# Nanobody mutations against ATP10

The target is mitochondrial ATPase complex subunit ATP10 from Scleractinia.

Target sequence: MEKKRKKLEDRKEIIKDISKGYFADLHEFRRSGGKRYFALGKPSELKDSSPFPEVKAKTLSKKEVDLQQAFAGHVTLVLLWFRAFGEVMCDKYRLPFTEHFHAEPLAQHYEINVVDGIFFKAISRLLENNLRKQKAIERHDNYLCFRGNSKPLKEQFLENKIVGHAFLVDCNGLVRWKAHANPTEEEIKYMLDCSNVLLKDTQKTLNNKVTSSSR

Starting nanobody, numbered sequentially along the chain: QVQLQESGGGLEQAGDSLRLSCAASGLTDDGYVSGWFRQAPGKEREFVAYISGFDDSTYYTNSVKGRFTISRDNAKNTVYLQMNSLKPEDTAVYYCARGIPLYSLLSEEWYLYWGQGTQVTVSS

Predicted structure:
Amino acid sequence: MEKKRKKLEDRKEIIKDISKGYFADLHEFRRSGGKRYFALGKPSELKDSSPFPEVKAKTLSKKEVDLQQAFAGHVTLVLLWFRAFGEVMCDKYRLPFTEHFHAEPLAQHYEINVVDGIFFKAISRLLENNLRKQKAIERHDNYLCFRGNSKPLKEQFLENKIVGHAFLVDCNGLVRWKAHANPTEEEIKYMLDCSNVLLKDTQKTLNNKVTSSSR
Amino acid sequence: QVQLQESGGGLEQAGDSLRLSCAASGLTDDGYVSGWFRQAPGKEREFVAYISGFDDSTYYTNSVKGRFTISRDNAKNTVYLQMNSLKPEDTAVYYCARGIPLYSLLSEEWYLYWGQGTQVTVSS
Repeated sequence: MEKKRKKLEDRKEIIKDISKGYFADLHEFRRSGGKRYFALGKPSELKDSSPFPEVKAKTLSKKEVDLQQAFAGHVTLVLLWFRAFGEVMCDKYRLPFTEHFHAEPLAQHYEINVVDGIFFKAISRLLENNLRKQKAIERHDNYLCFRGNSKPLKEQFLENKIVGHAFLVDCNGLVRWKAHANPTEEEIKYMLDCSNVLLKDTQKTLNNKVTSSSR
Repeated sequence: QVQLQESGGGLEQAGDSLRLSCAASGLTDDGYVSGWFRQAPGKEREFVAYISGFDDSTYYTNSVKGRFTISRDNAKNTVYLQMNSLKPEDTAVYYCARGIPLYSLLSEEWYLYWGQGTQVTVSS
């Protein structure tokens, strides 16, 4: 009891020291209004599209996932966050997407909770155990706690650790649509429209492979 | 120094309502997440509700959803928990807390400041 209380107090002191970065990010978020750009109504052209960075992680169900391999044959909504409020923002993209495409086998999603910083990586087992208790079981297969090198994700996408990010990634692993922060109603419509465009392209690619094979 | 003080606890009948208040002093930033937790006799402390200090978003544990409402008054630096349709299983010591939402909003580990608690007892 005394040892458990002291361990808890030590953890709170470390969190208190780290929290100064949170408030700096929060003040920046408030000054910018949260949105730095608005998502577009159509997917980016292939020539203007960048690959999604490599992510290999275990799901909350302890299943190994290599996202680069998982993109093949699918249109993937990738939800990415560094801090807990980013997840709250990402849920506002995930819920309409999963509701709309629940019967679409070529549509899928993944959630990437980025665990960055030496302290948070060191307690990552505790973080994962708490998340398994808190998150609904149906999310576990698609929920990744990423503890790898986060630099490529930060360099490509990060503006502020508080905001969440949503991407549509095509079957070749290219980012074709992006959004961040809380979505507008229009951005949700665009996400669904762009998903449909990419699903048609993915279906054509699969059909072409069948045709070529049959020669 | 940061101090949190709960008030408004008491003895109620099932089906009644009760409002808890949590006044804070010594805080310099309203960007904290304000949470309510409760601890029933012989049980571990559990999450009840939070309200975010940066966008006023709220979240409730399933057992209180639709019955409890969290709110805040920034001018008074006070957070409220309106508890309607009380049930005997709501009997607990209720704690208010302020946290920083690094990786979870539901885990007490991320809450830095705590009140001393107020007893709520619901008889059938």

All structures here are predicted, and each binding outcome is computed from the modelled interface rather than measured.

## Mutant 1: D29M, P101L, Y103F

Together, D29M, P101L and Y103F are predicted to impair binding severely, and no reliable pose emerges. In the starting design, the first baseline, CDR1 Asp29 hydrogen-bonds to target His27. CDR3 Pro101 rests against target Tyr22 and Phe85, while Tyr103 hydrogen-bonds to target Arg83 and the Asp116 backbone. The mutations remove polar groups and a ring that stiffens the loop, and any of these losses could matter.

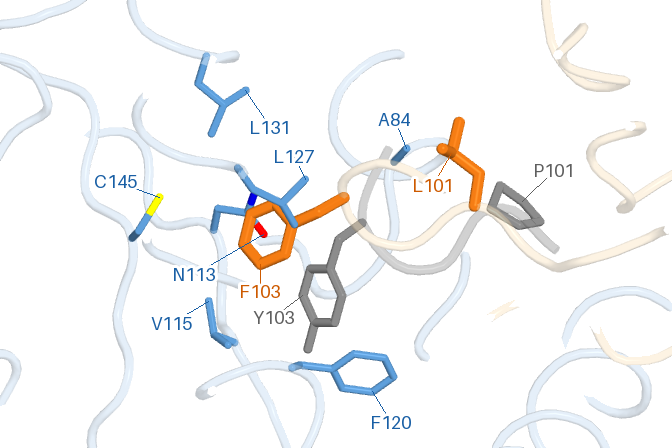
Y103F and P101L near target Ala84, Val115, Phe120 and Leu127, with old side chains gray, new ones orange and target residues blue. The close-ups each come from a single predicted structure, whose polar contacts are dashed; the discussion ignores those that don't recur across predictions.

## Mutant 2: D29K, G31Q, S104L

With D29K, G31Q and S104L, predicted binding is sharply reduced, and the nanobody cannot be placed with confidence. Lys29 reverses the charge beside target His27. Gln31 adds a long polar side chain where glycine's backbone bonds to target Tyr22, and Leu104 cannot keep serine's hydrogen bond to target Gln134. The baseline stays.

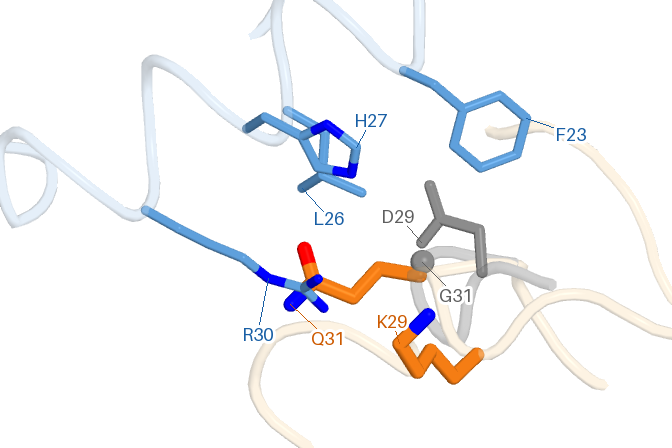
G31Q and D29K overlaid on the baseline pose, with target Phe23, Leu26, His27 and Arg30.

## Mutant 3: S104Q, L112D

The pair S104Q and L112D is predicted to destabilize the complex greatly, leaving no dependable pose. Baseline Leu112 in CDR3 lies against target Ile15 and the adjacent Lys12 and Lys16. Aspartate might seem to suit the lysines, but it gives up that nonpolar contact. Gln104 may also be too long for serine's place beside target Gln134. Neither mutation is kept.

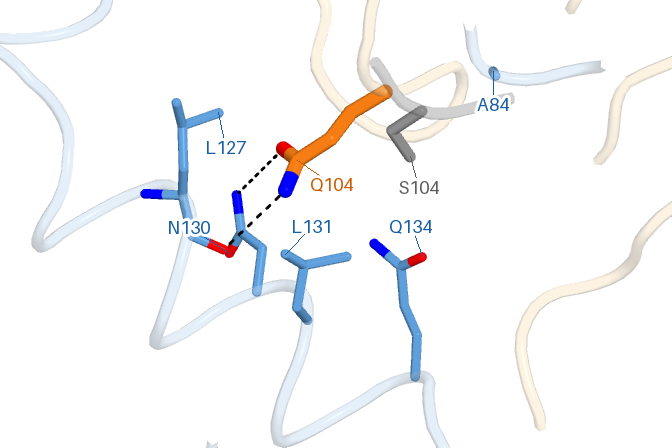
S104Q with target Ala84, Leu127, Asn130, Leu131 and Gln134.

## Mutant 4: Y32E, L112G

Combining Y32E and L112G strongly reduces predicted binding, and the pose is uncertain. Glu32 replaces a CDR1 ring that packs against target Phe23, while Gly112 removes the side chain covering target Ile15. Both probably cost hydrophobic contact, and the baseline is retained.

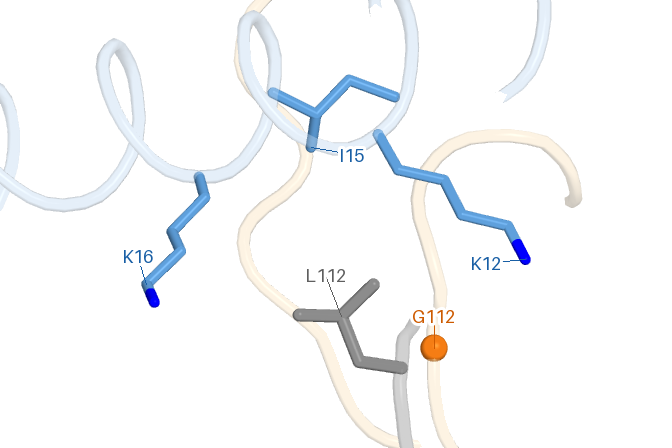
L112G with target Lys12, Ile15 and Lys16.

## Mutant 5: G31Q, S57Y, L105Y

G31Q, S57Y and L105Y are predicted to impair binding heavily, with no trustworthy pose. Baseline Ser57 in CDR2 has no consistent target contact, and Leu105 in CDR3 touches target Ala84. Every replacement is larger, so crowding is plausible. Gln31 recurs from mutant 2 but is not isolated in either case. The starting design remains the baseline.

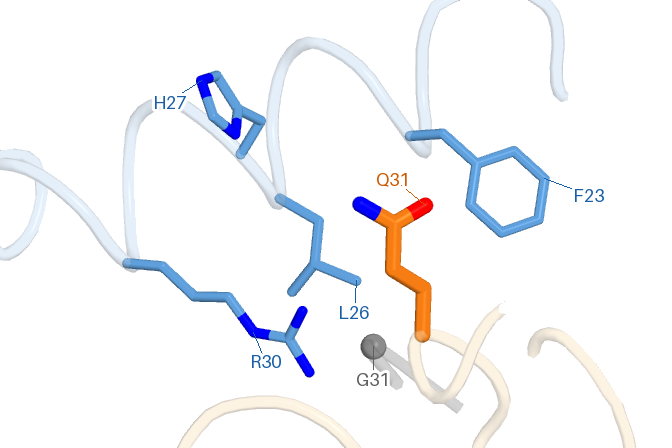
G31Q with target Phe23, Leu26, His27 and Arg30.

## Mutant 6: D30Y, Y111N, L112Q

For D30Y, Y111N and L112Q, predicted binding is greatly reduced and no clear pose forms. Tyr30 cannot make aspartate's salt bridge to target Arg30, and Gln112 again puts a polar group in place of the leucine on target Ile15. Baseline Tyr111 has no regular target contact, so any effect there may be indirect. The mutations are dropped.

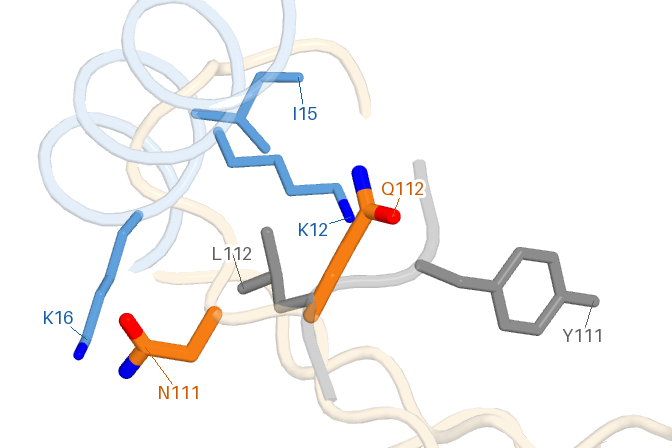
L112Q and Y111N overlaid on the baseline pose, with target Lys12, Ile15 and Lys16.

## Mutant 7: I100V, S104G

With I100V and S104G, predicted binding is improved. In CDR3, Val100 keeps isoleucine's packing against target Ser19, Tyr22 and Phe23. Gly104 gives up the bond to target Gln134 and only grazes target Ala84. Elsewhere, nanobody Glu109 gains a hydrogen bond to target Asn130, while Gly31 loses its backbone bond to target Tyr22. The smaller residues may let the loop settle differently, though the contacts do not clearly explain the gain. This mutant becomes the baseline.

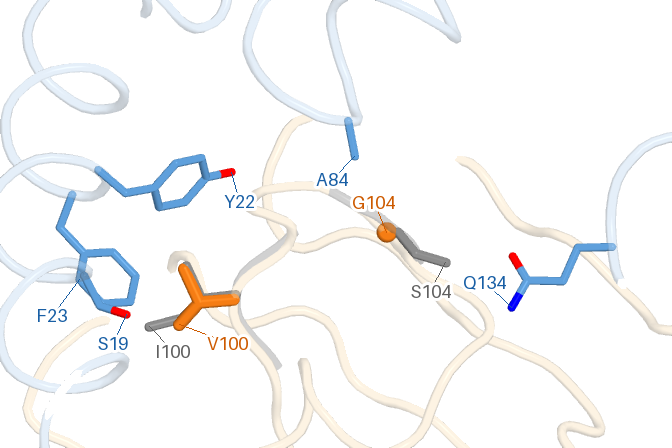
I100V and S104G with target Ser19, Tyr22, Phe23, Ala84 and Gln134.

## Mutant 8: F54Y, V100I, Y103F

F54Y, V100I and Y103F together are predicted to destabilize the complex markedly. In CDR2, Tyr54 still meets target Leu26, Phe29, Phe85 and Met89 but loses Ile162, and its hydroxyl may suit this nonpolar patch poorly. Ile100 touches the same residues as valine. Phe103 keeps its packing on target Val115, Phe120 and Leu127 but loses the hydrogen bonds to Arg83 and the Asp116 backbone, another plausible cost. Mutant 7 stays the baseline.

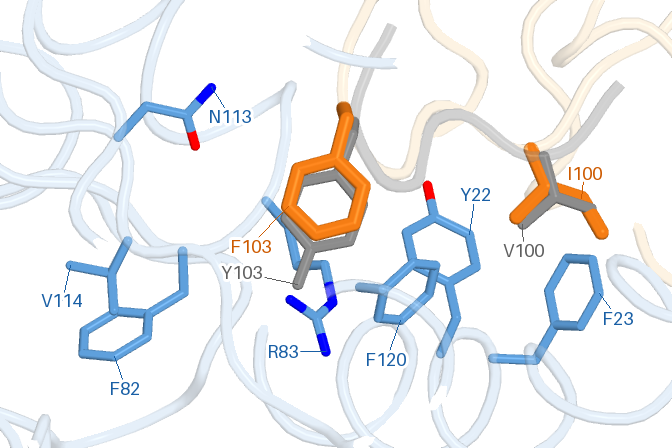
Y103F and V100I with target Tyr22, Phe23, Phe82, Arg83 and Phe120.

## Mutant 9: G31A, S52T

G31A with S52T reduces predicted binding. Ala31 packs against target Leu26, which glycine only brushes, and CDR2 Thr52 keeps serine's contact with target Phe85. Nanobody Asp29 and Asp55 gain salt bridges to target Arg30 and Lys92, respectively. However, Asp29 leaves target Phe23, Leu105 leaves target Phe85, and Gly53 loses its backbone bond to target Arg30. These losses may outweigh the gains, and the baseline stands.

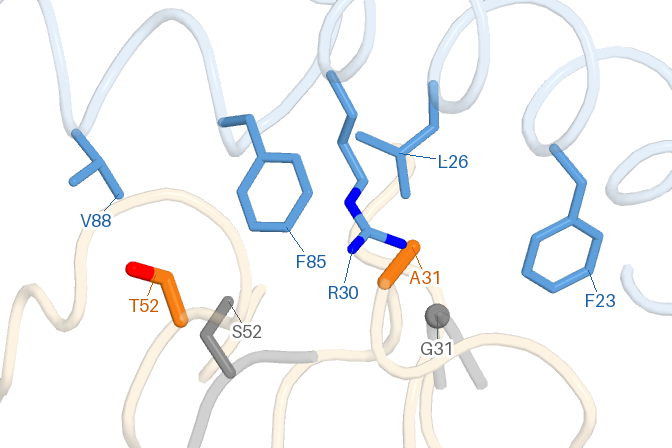
G31A and S52T with target Phe23, Leu26, Arg30, Phe85 and Val88.

## Mutant 10: Y32L, P101D, L106E

The set Y32L, P101D and L106E is predicted to impair binding severely and yields no reliable pose. Leu32 removes the aromatic ring beside target Phe23. Asp101 introduces a charge where proline packs against target Tyr22 and Phe85 and makes a backbone bond with Ala84, which is probably unfavorable. Leu106 has no lasting target contact in this baseline, and none of the mutations is carried forward.

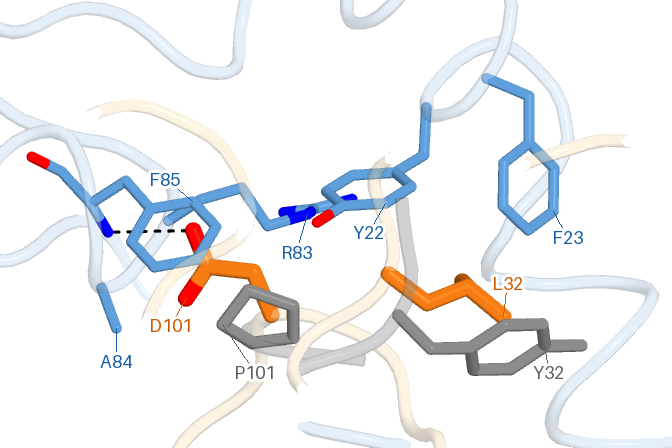
P101D and Y32L with target Tyr22, Phe23, Arg83, Ala84 and Phe85.

## Mutant 11: L102F, G104S, L106I

L102F, G104S and L106I are predicted to stabilize the complex. CDR3 Phe102 retains leucine's contacts with target Tyr22, Arg83 and Phe120 and the backbone bond to Ala84, and it also reaches Ile15 and Ile18. The ring plausibly fills this largely hydrophobic pocket better. Ser104 restores the hydrogen bond to target Gln134, which Ile106 touches lightly. All three mutations enter the new baseline, with their individual shares unknown.

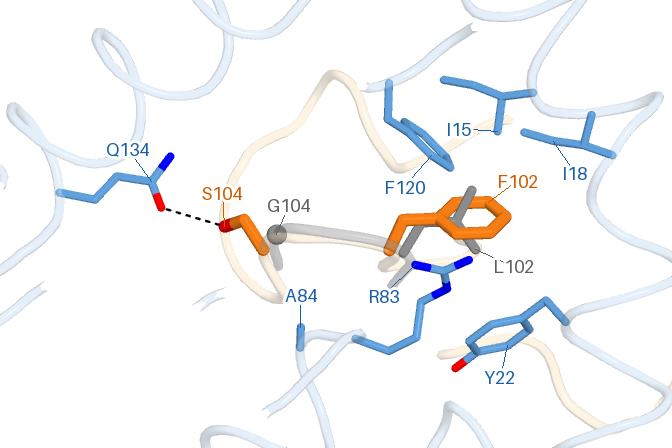
L102F and G104S with target Ile15, Ile18, Tyr22, Arg83, Ala84, Phe120 and Gln134.

## Mutant 12: F102L, I106V, S107D

After F102L, I106V and S107D, predicted binding is reduced. Leu102 no longer reaches target Ile15. Val106 packs against target Gln134, and Asp107 keeps serine's hydrogen bond to that residue while adding contact with target Asn130. With those positions gaining contact, the smaller side chain at 102 is the likeliest cost. Mutant 11 remains the baseline.

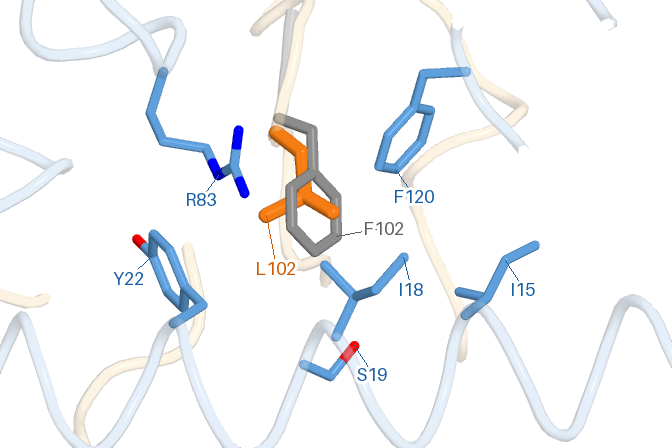
F102L with target Ile15, Ile18, Ser19, Tyr22, Arg83 and Phe120.

## Mutant 13: G31L, L105P, S107D

The combination of G31L, L105P and S107D improves predicted binding. Leu31 packs against target Phe23, Leu26 and His27, a helix face that glycine hardly engages. Unlike the alanine and glutamine tried earlier, leucine offers both reach and a nonpolar tip. Asp107 hydrogen-bonds to target Asn130 and Gln134, whereas Pro105 gives up leucine's contacts with target Ala84 and Phe85.

The rest of the interface shifts too. Nanobody Phe54 gains contact with target Arg30, Val100 reaches target Ile15, and the Pro101 backbone bonds to target Tyr22. Val33 and Ser52 leave target Phe85, and Gly53 loses its bond to target Arg30. This mutant becomes the baseline, though no single mutation can take the credit.

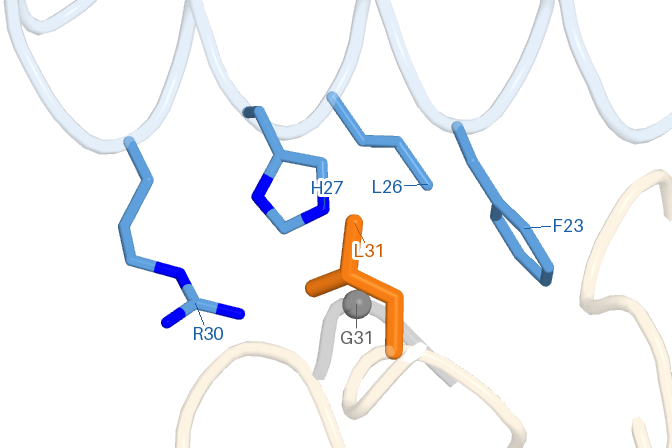
G31L with target Phe23, Leu26, His27 and Arg30.

## Mutant 14: L31G, F102G

L31G and F102G are predicted to destabilize the complex drastically, and no credible pose remains. Gly31 removes the packing on target Phe23, Leu26 and His27, and Gly102 empties the pocket lined by target Ile18, Tyr22 and Phe120. Earlier baselines hold a pose with Gly31, so the lost ring at 102 is probably the larger problem. The baseline is kept.

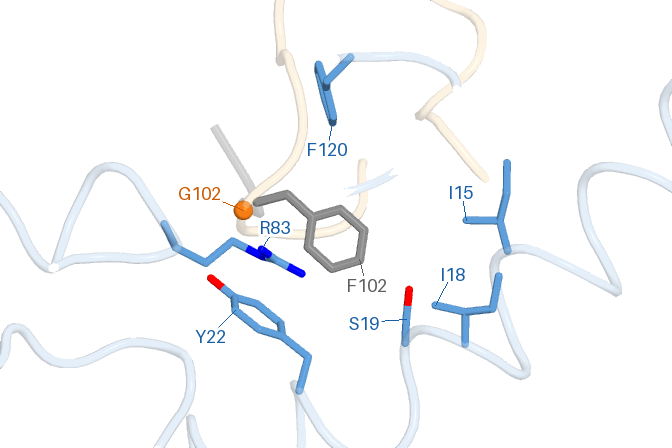
F102G with target Ile15, Ile18, Ser19, Tyr22, Arg83 and Phe120.

## Mutant 15: D29S, Y113W

With D29S and Y113W, predicted binding is strongly reduced. Ser29 only skims target Phe23 and His27 and loses aspartate's hydrogen bond to His27. CDR3 Trp113 packs on target Lys16 as tyrosine does. Nanobody Gly53 and Phe54 gain backbone bonds to target Arg30, and Phe54 reaches target Leu26, without offsetting the decline. Losing Asp29 is the more visible cost, although an effect of tryptophan cannot be excluded. The baseline stays.

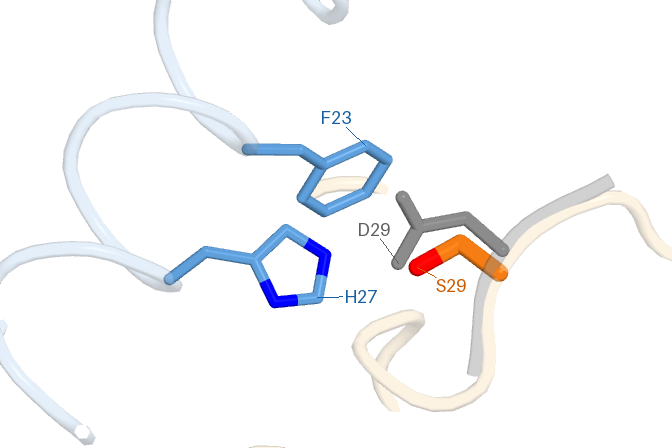
D29S with target Phe23 and His27.

## Resulting design

Mutant 13 is the best overall, with a confidently modelled interface and predicted binding greatly improved over the start. It carries G31L, I100V, L102F, L105P, L106I and S107D.

Final sequence: QVQLQESGGGLEQAGDSLRLSCAASGLTDDLYVSGWFRQAPGKEREFVAYISGFDDSTYYTNSVKGRFTISRDNAKNTVYLQMNSLKPEDTAVYYCARGVPFYSPIDEEWYLYWGQGTQVTVSS

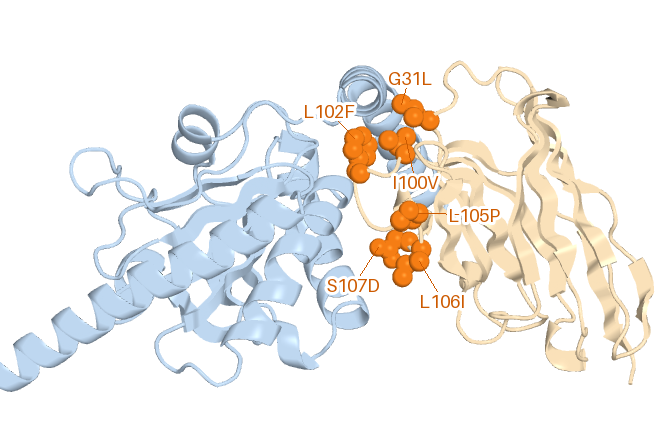
The final complex, with the target pale blue, the nanobody pale orange and side chains that differ from the start as orange spheres.

## What the predictions favor

The predictions favor hydrophobic coverage of the target helix from Ile15 to Leu26 and the nearby Phe85, Phe120 and Leu127. CDR3 supplies most of it through a compact Val100, Pro101, an aromatic Phe102 with its backbone bonded to target Ala84, Tyr103, Trp110 and Leu112. Leu31 and Tyr32 cover target Phe23, and Phe54 meets target Phe29 and Phe85. Trp110 is never mutated, so its role is inferred from contacts alone.

Polar contacts complete the favored interface, with nanobody Asp29 at target His27, Asp30 at target Arg30, and Asp107 at target Asn130 and Gln134. Nanobody position 104 appears to suit a small residue, serine or glycine.

The predictions argue against replacing nanobody Asp29, Tyr32, Pro101, Tyr103 or Leu112, shrinking Phe102, placing glutamine at 31, or enlarging 104. Since mutations are always tested in groups, these preferences are inferences from recurring patterns.